Engineer: The target is a Clp R domain-containing protein from Bacteroidota, possibly a single domain of it: MSTLTLNESMKTAVEIAQSLAKEYYNEYFYPAHLLRALLHKDVGLRSYLEVIGKDVGYFMEWAEVRMEECPKAAKTKETITGDEKVKLVFEEADNIRIKLGLDLVSPICVIAALSKPGVAFSSEQLKSLPLKEKEVLEENSNIR

The starting design is a 63-residue minibinder: SPRREAREYARQMKREMREAERRLGSSGEGRRLLRAIRAPKRQKFRKYMEAAEASDEEDEDEQ

The two are predicted to dock like this:
Amino acid sequence: MSTLTLNESMKTAVEIAQSLAKEYYNEYFYPAHLLRALLHKDVGLRSYLEVIGKDVGYFMEWAEVRMEECPKAAKTKETITGDEKVKLVFEEADNIRIKLGLDLVSPICVIAALSKPGVAFSSEQLKSLPLKEKEVLEENSNIR
Amino acid sequence: SPRREAREYARQMKREMREAERRLGSSGEGRRLLRAIRAPKRQKFRKYMEAAEASDEEDEDEQ
Repeated sequence: MSTLTLNESMKTAVEIAQSLAKEYYNEYFYPAHLLRALLHKDVGLRSYLEVIGKDVGYFMEWAEVRMEECPKAAKTKETITGDEKVKLVFEEADNIRIKLGLDLVSPICVIAALSKPGVAFSSEQLKSLPLKEKEVLEENSNIR
Repeated sequence: SPRREAREYARQMKREMREAERRLGSSGEGRRLLRAIRAPKRQKFRKYMEAAEASDEEDEDEQ
């Protein structure tokens, strides 16, 4: 079993997700924090999503609603770790990395994983998030 | 349409929150007040999200 390795943009996204979880007084960082973090300008995914026709501002607000739904911590924590669902997201992102022929897990891999029903979000929740794995991974867009 | 209305409201909310941030600044108290101001706007946005979820099978994605 190999260790999962993130590219620099994805490492930045994880740090931002941890900061968001602290800001929201959550016990762990959850897939919603990860989605919100991926949309931070320092991660570099915004322009790609805009090129494929997605409303980044809407995704940010959607994610923030979901972050508010996450369990609150009873005590302030020095280090915020990922929830079990975050592990599932990264496992699926690694599968996507392999499919794309990449050496490192990137923001594209992770947002594609987040878009799949049953990985992080239910199919019902995803009805209001207009993002599909196929759209993220469209070969015609030729990104990376 | 419900999806368009949700998007328009999200844009309006973002504009309003930028203005509030400008006025309240970046202090700890300022950030706490901003969260309190944002909360009811998010509740309203959640209602738009629910409407979009309920209606997106017929008119919006007519195939």

How does it sit?

Analyst: Its two helices lie against an acidic target helix. From the first, Arg7 pairs with target Asp55, while Ala10 and Met13 touch target Glu61. From the second, Arg38, Arg42 and Arg46 form salt bridges along target Glu61, Glu64, Glu68 and Glu69, and Phe45 and Met49 cover target Tyr58, Trp62 and Val65. All structures and outcomes here are computed, not measured, and may be mistaken.

Engineer: What does F45W+R46K do in the binder's second helix?

Analyst: It ranks worse. Phe45 originally rests on target Tyr58, Glu61 and Val65, and Arg46 pairs with target Glu69, but the mutant has no reliable placement. Tryptophan may be too bulky, though the mutations aren't separated.

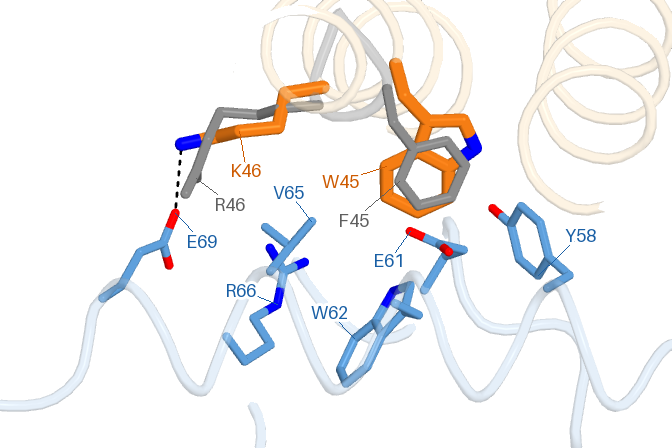
F45W+R46K near target Tyr58, Val65 and Glu69, with old side chains gray, new ones orange and target residues blue. In every panel, a dashed line is a polar contact in that particular model; the discussion ignores those that don't recur across predictions.

Engineer: And E53R+D56E, in that helix and the following loop?

Analyst: This also ranks worse, and its position is uncertain. Binder Glu53 has a salt bridge to target Arg66, which an arginine would probably repel. Binder Asp56 only grazes target Lys127.

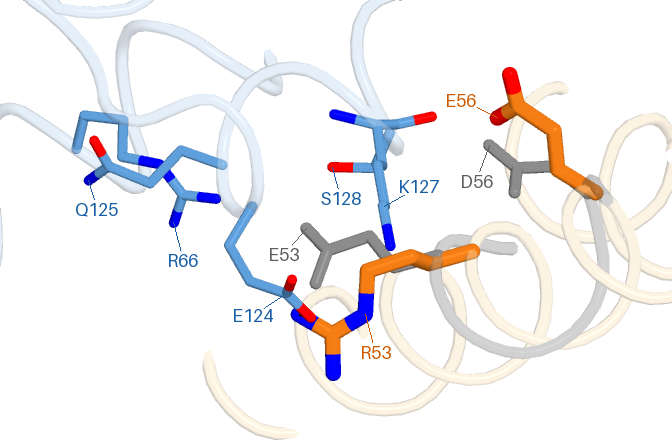
E53R+D56E with target Arg66, Lys127 and Ser128.

Engineer: What about K14R+R42H, one in each helix?

Analyst: The mutant ranks worse, with no dependable pose. Binder Lys14 merely brushes target Met60, but Arg42 bridges target Glu64 and Glu68. Histidine, shorter and mostly neutral, is unlikely to replace those charge pairs.

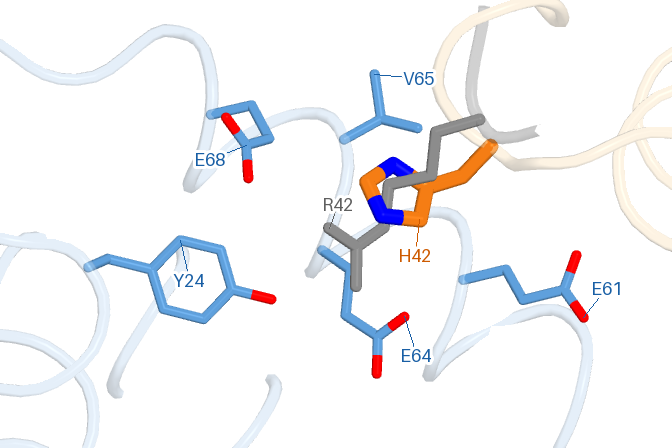
R42H with target Glu64, Val65 and Glu68.

Engineer: Suppose K14R comes with the loop mutation S27G?

Analyst: That ranks better and becomes the running best. Arg14 lies against target Gly57 and Glu61, forming a salt bridge with the latter, and binder Phe45 gains contact with target Trp62. Position 27 has no lasting target contact either way. Arginine's reach plausibly helps, though glycine may contribute.

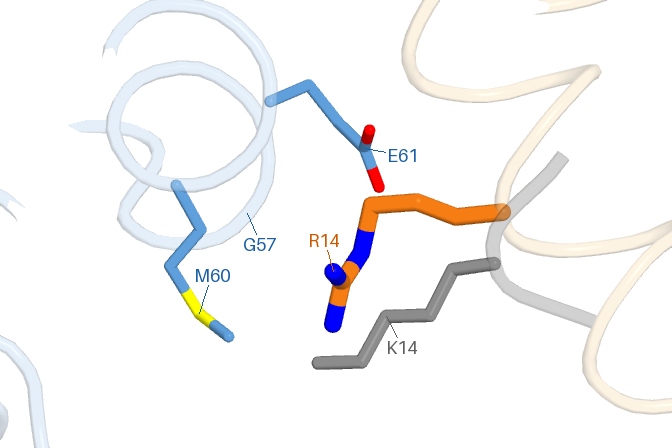
K14R with target Gly57, Met60 and Glu61.

Engineer: On that design, how does R42Y+D59W fare?

Analyst: It ranks far worse and cannot be placed reliably. In the running best, Arg42 pairs with target Glu61, Glu64 and Glu68, and Asp59, in the binder's tail, with target Lys132. Neutral aromatic rings cannot form those salt bridges.

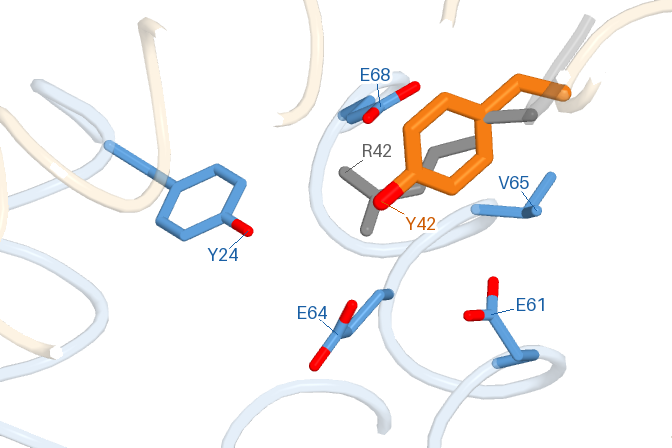
R42Y with target Glu61, Glu64 and Glu68.

Engineer: And R14K+D61E, the latter in the binder's tail?

Analyst: Far worse is how it ranks, with the pose unresolved. Lysine may not reproduce Arg14's bridge to target Glu61. Binder Asp61 sits near the like-charged target Glu135, and a longer acid could aggravate that. Either might be responsible.

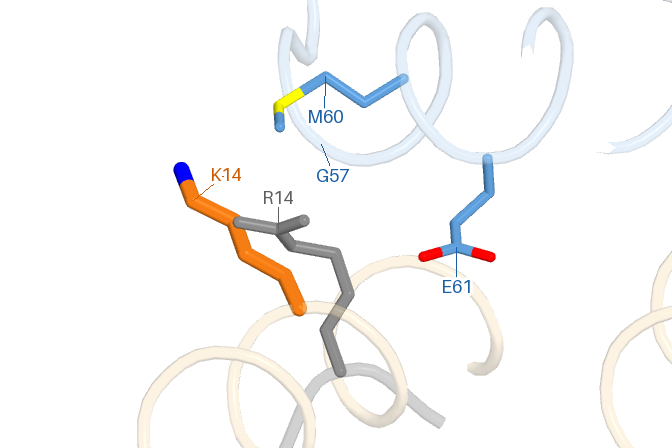
R14K with target Gly57, Met60 and Glu61.

Engineer: What happens with R42S+D59I?

Analyst: It ranks far worse, without a trustworthy pose. Small serine cannot span the target glutamates as Arg42 does, and isoleucine offers no charge to target Lys132. The lost charges are a likely cause.

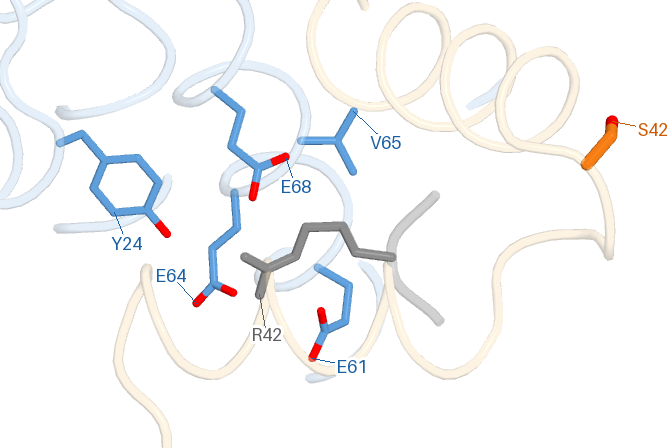
R42S laid onto the earlier design's pose, with target Glu61, Glu64 and Glu68.

Engineer: How about R46H+D59N?

Analyst: This mutant ranks worse. His46 still touches target Val65, but a hydrogen bond replaces arginine's salt bridge to target Glu69. Asn59 loses hold of target Lys132, and binder Arg14 ends up near the like-charged target Arg36. Polarity seems a poor substitute for charge here.

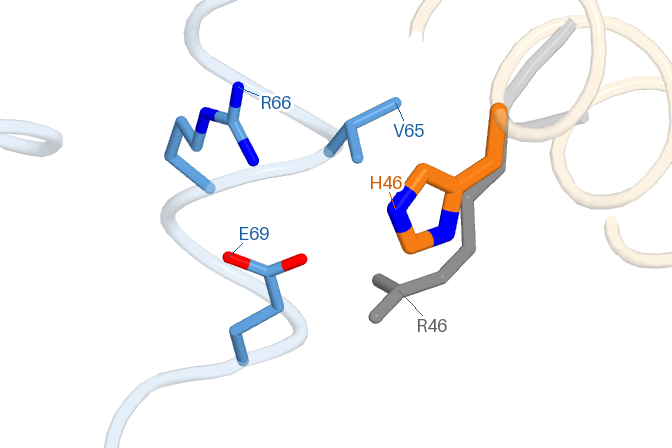
R46H with target Val65, Arg66 and Glu69.

Engineer: And M13E+E53D, one in each helix?

Analyst: The pair ranks far worse, leaving no credible placement. Binder Met13 leans on target Glu61, so glutamate there would put acid against acid. Asp53 keeps its charge but has less reach toward target Arg66 and Ser128.

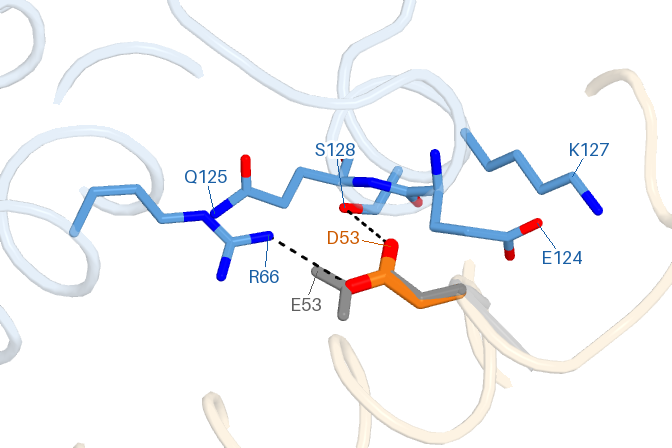
E53D with target Arg66, Glu124 and Ser128.

Engineer: What comes of A10Y+R46K?

Analyst: It ranks better, and both carry into the running best. Where Ala10 touches just target Tyr58, Tyr10 extends over target Gly57, Tyr58 and Glu61 and hydrogen-bonds to the Gly57 backbone. Lys46 preserves the bridge to target Glu69, while binder Arg14 takes over target Asp55 from binder Arg11. The added tyrosine contacts are the likelier explanation, though untested alone.

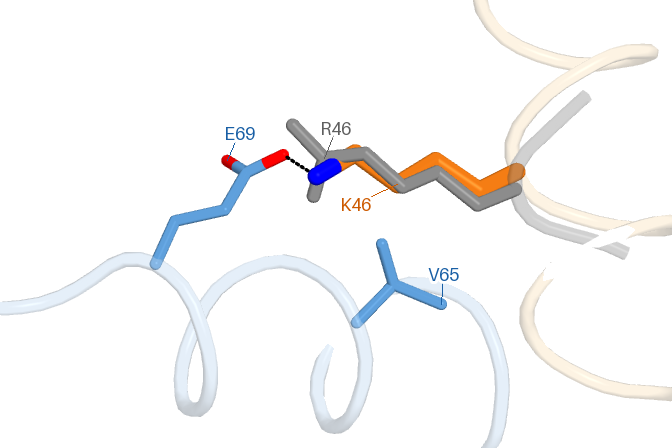
R46K with target Val65 and Glu69.

Engineer: Then F45M+K46N?

Analyst: That ranks far worse, and no pose is convincing. Flexible methionine replaces the flat ring lying on target Tyr58 and Val65, while short, neutral asparagine cannot form a salt bridge with target Glu69. Both losses could matter.

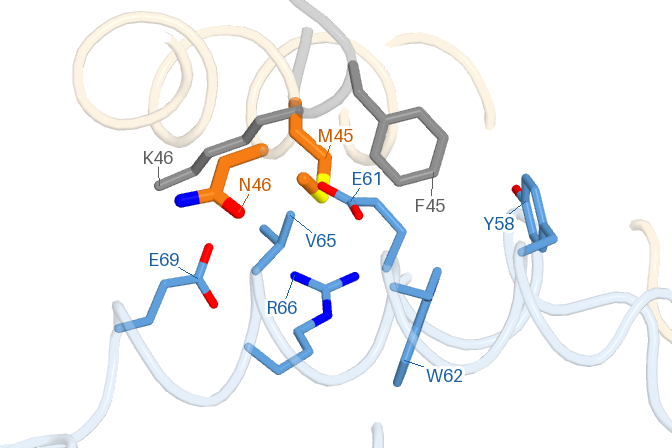
F45M+K46N laid onto the earlier design's pose, with target Tyr58, Val65 and Glu69.

Engineer: How does F45Y+M49L compare?

Analyst: It too ranks far worse. Tyr45 retains phenylalanine's contacts and adds target Trp62. Leu49 stays on target Trp62 and Val65 but lacks methionine's reach to Arg66 and Ser128. Burying a hydroxyl may be costly, but the contacts don't fully explain so large a drop.

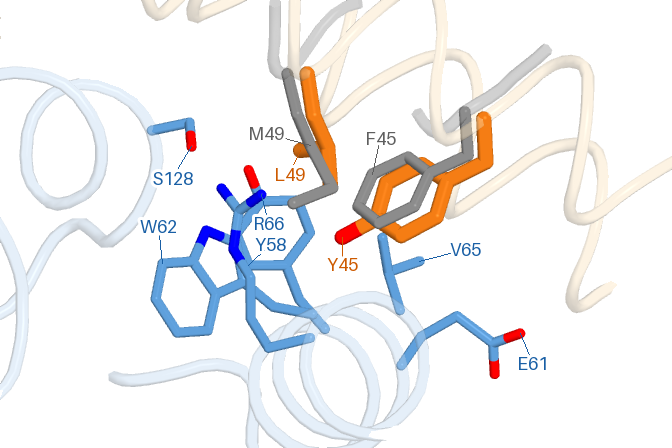
F45Y+M49L with target Tyr58, Trp62, Val65 and Ser128.

Engineer: What about R7M+R14K in the first helix?

Analyst: The ranking is about the same, so the running best stands. Met7 touches target Tyr58, as arginine does, and adds Pro130. Lys14 gives up the bridge to target Asp55. Gain and loss may cancel, but Arg14 appears dispensable in this setting.

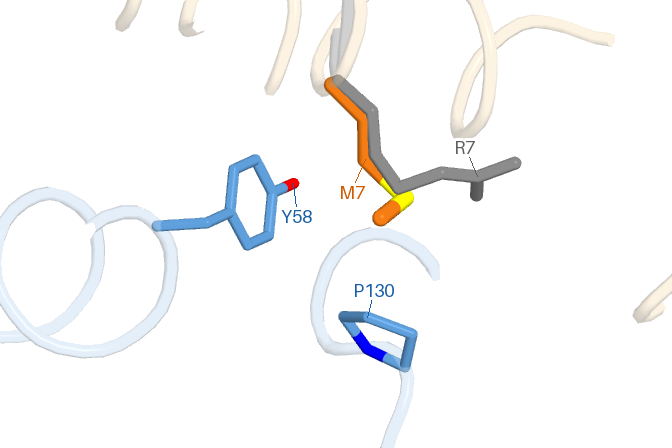
R7M with target Tyr58 and Pro130.

Engineer: And R7M+E53Q?

Analyst: It ranks roughly level and isn't kept. Met7 again reaches target Pro130, while binder Arg3 loses its hydrogen bond to target Lys127. Gln53 stays against target Glu124 and Gln125 without bridging to Arg66, which suggests that salt bridge is worth little.

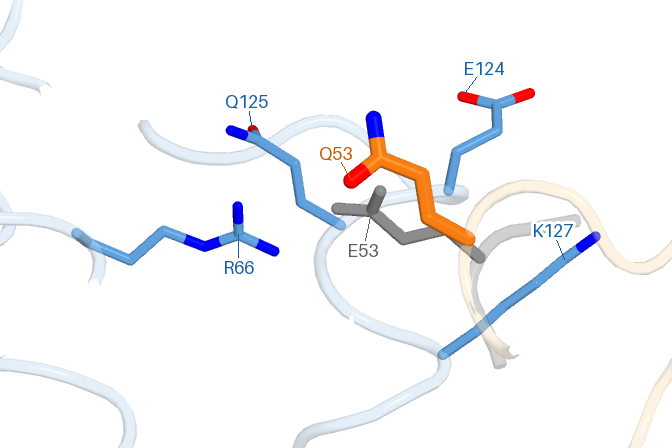
E53Q with target Arg66, Glu124 and Gln125.

Engineer: What does R3Y+A6F do near the binder's N-terminus?

Analyst: It ranks far worse. Phe6 sits more fully on target Tyr58 than alanine does, but Tyr3 only skims that ring and loses arginine's hydrogen bond to the target Lys127 backbone. Binder Arg7 leaves target Tyr58, and binder Tyr10 shifts off target Gly57 and Glu61. The new rings may crowd out useful contacts.

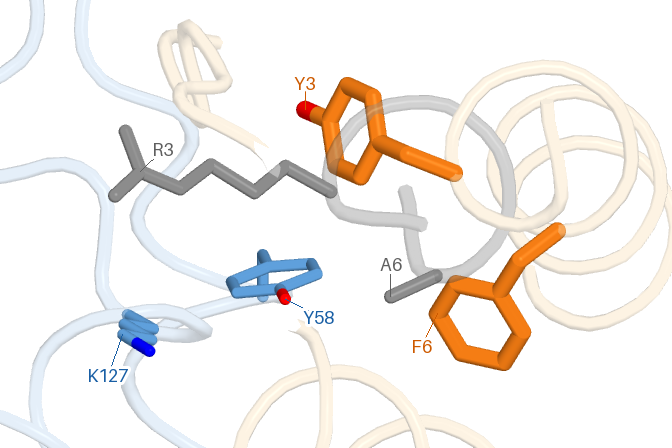
R3Y+A6F with target Tyr58 and Lys127.

Engineer: And P2K+E53G?

Analyst: This ranks better and becomes the running best. Binder position 2 has no persistent target contact before or after. Gly53 gives up the bridge to target Arg66 and only grazes target Glu124 and Lys127. The contacts don't explain the gain, although removing an acid beside Glu124, or adding positive charge overall, could help.

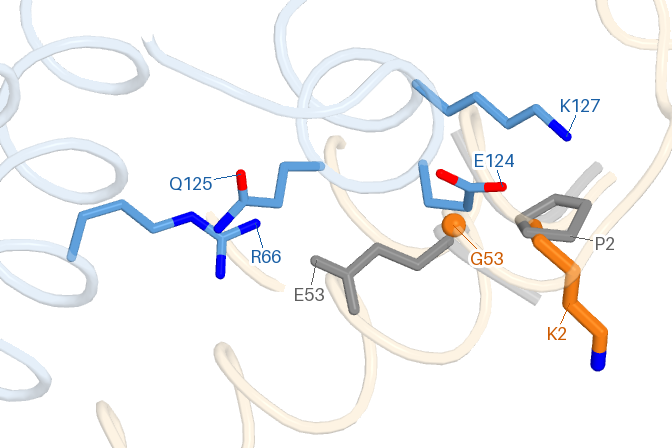
P2K+E53G with target Arg66, Glu124 and Lys127.

Engineer: How does R3T+M13H do on that design?

Analyst: It ranks far worse, with its placement in doubt. Threonine is probably too short to reach the target Lys127 backbone as Arg3 does, and histidine may fit against target Glu61 less comfortably than flexible Met13.

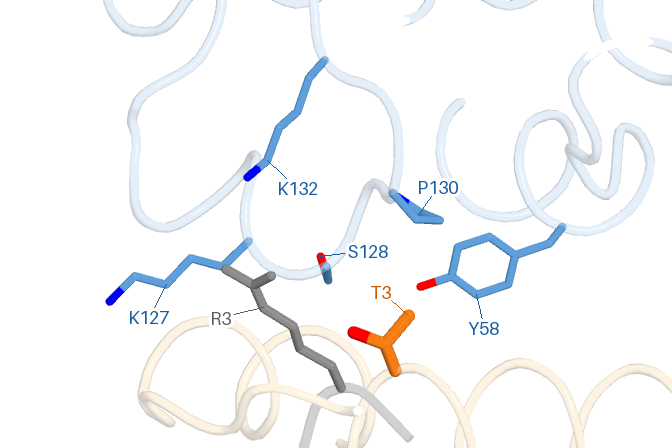
R3T with target Lys127, Pro130 and Lys132.

Engineer: What about F45H+D59E?

Analyst: The mutant ranks far worse and finds no clear pose. Histidine puts a smaller, polar ring where Phe45 covers target Tyr58 and Val65. Glu59 retains the charge that pairs with target Lys132, so I suspect histidine more, without proof.

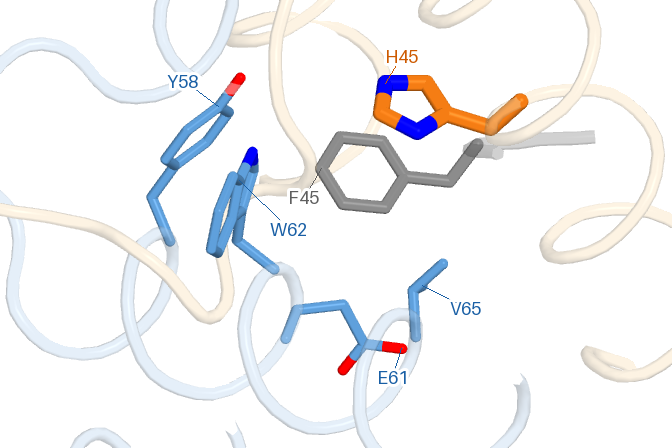
F45H laid onto the earlier design's pose, with target Tyr58, Trp62 and Val65.

Engineer: And Y10F+K46R?

Analyst: It ranks far worse. Phe10 keeps the same neighbors but loses the hydrogen bond to the target Gly57 backbone. Arg46 touches target Val65 without bridging to Glu69, and binder Arg3 loses its bond to target Lys127. Since Arg46 makes that bridge in earlier designs, the missing hydroxyl is a plausible cause, though not isolated.

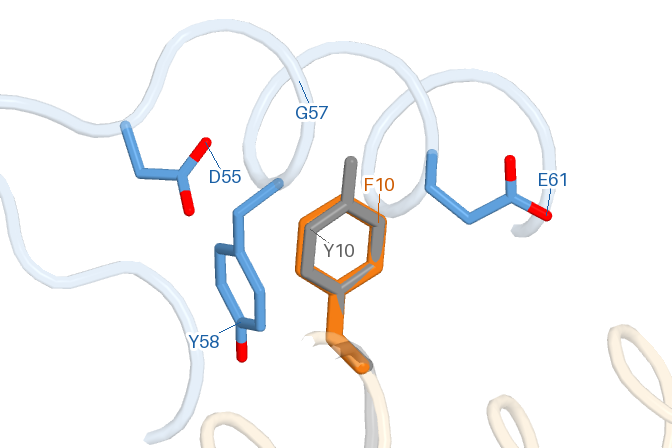
Y10F with target Gly57, Tyr58 and Glu61.

Engineer: Which design is best overall?

Analyst: The one carrying P2K+A10Y+K14R+S27G+R46K+E53G. It ranks far better than the start, and its interface is predicted with confidence.

Its sequence is: SKRREAREYYRQMRREMREAERRLGSGGEGRRLLRAIRAPKRQKFKKYMEAAGASDEEDEDEQ

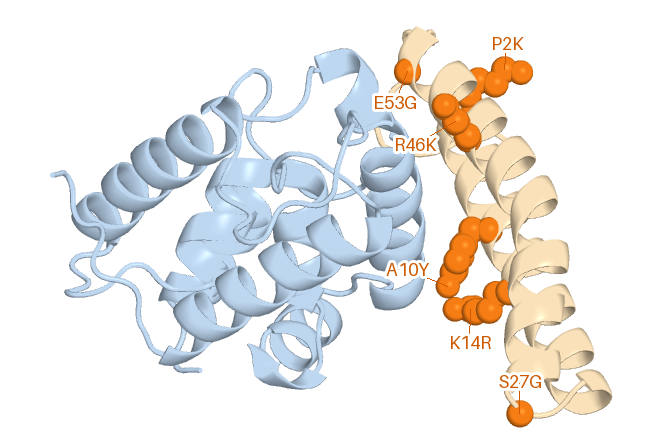
The whole final complex, with the target pale blue, the binder pale orange and side chains that differ from the start as orange spheres.

Engineer: So what does this target want from a binder?

Analyst: The predictions favor a hydrophobic center flanked by positive charge, though paired mutations leave individual credit uncertain. Binder Phe45 and Met49 cover target Tyr58, Trp62 and Val65, and Tyr10 adds a ring with a hydrogen bond to the target Gly57 backbone. Long, basic side chains suit the target's acids: Arg38 and Arg42 at Glu61, Arg42 also at Glu64 and Glu68, Lys46 at Glu69, and, less critically, Arg14 at Asp55. At the edge, binder Arg3 holds the target Lys127 backbone and Asp59 pairs with target Lys132. Binder position 7 tolerates methionine, and 53 can be glycine.

The predictions argue against replacing binder Phe45, removing the charge at 42 or 46, dropping Tyr10's hydroxyl, crowding rings into 3 and 6, or placing an acid at 13 beside target Glu61.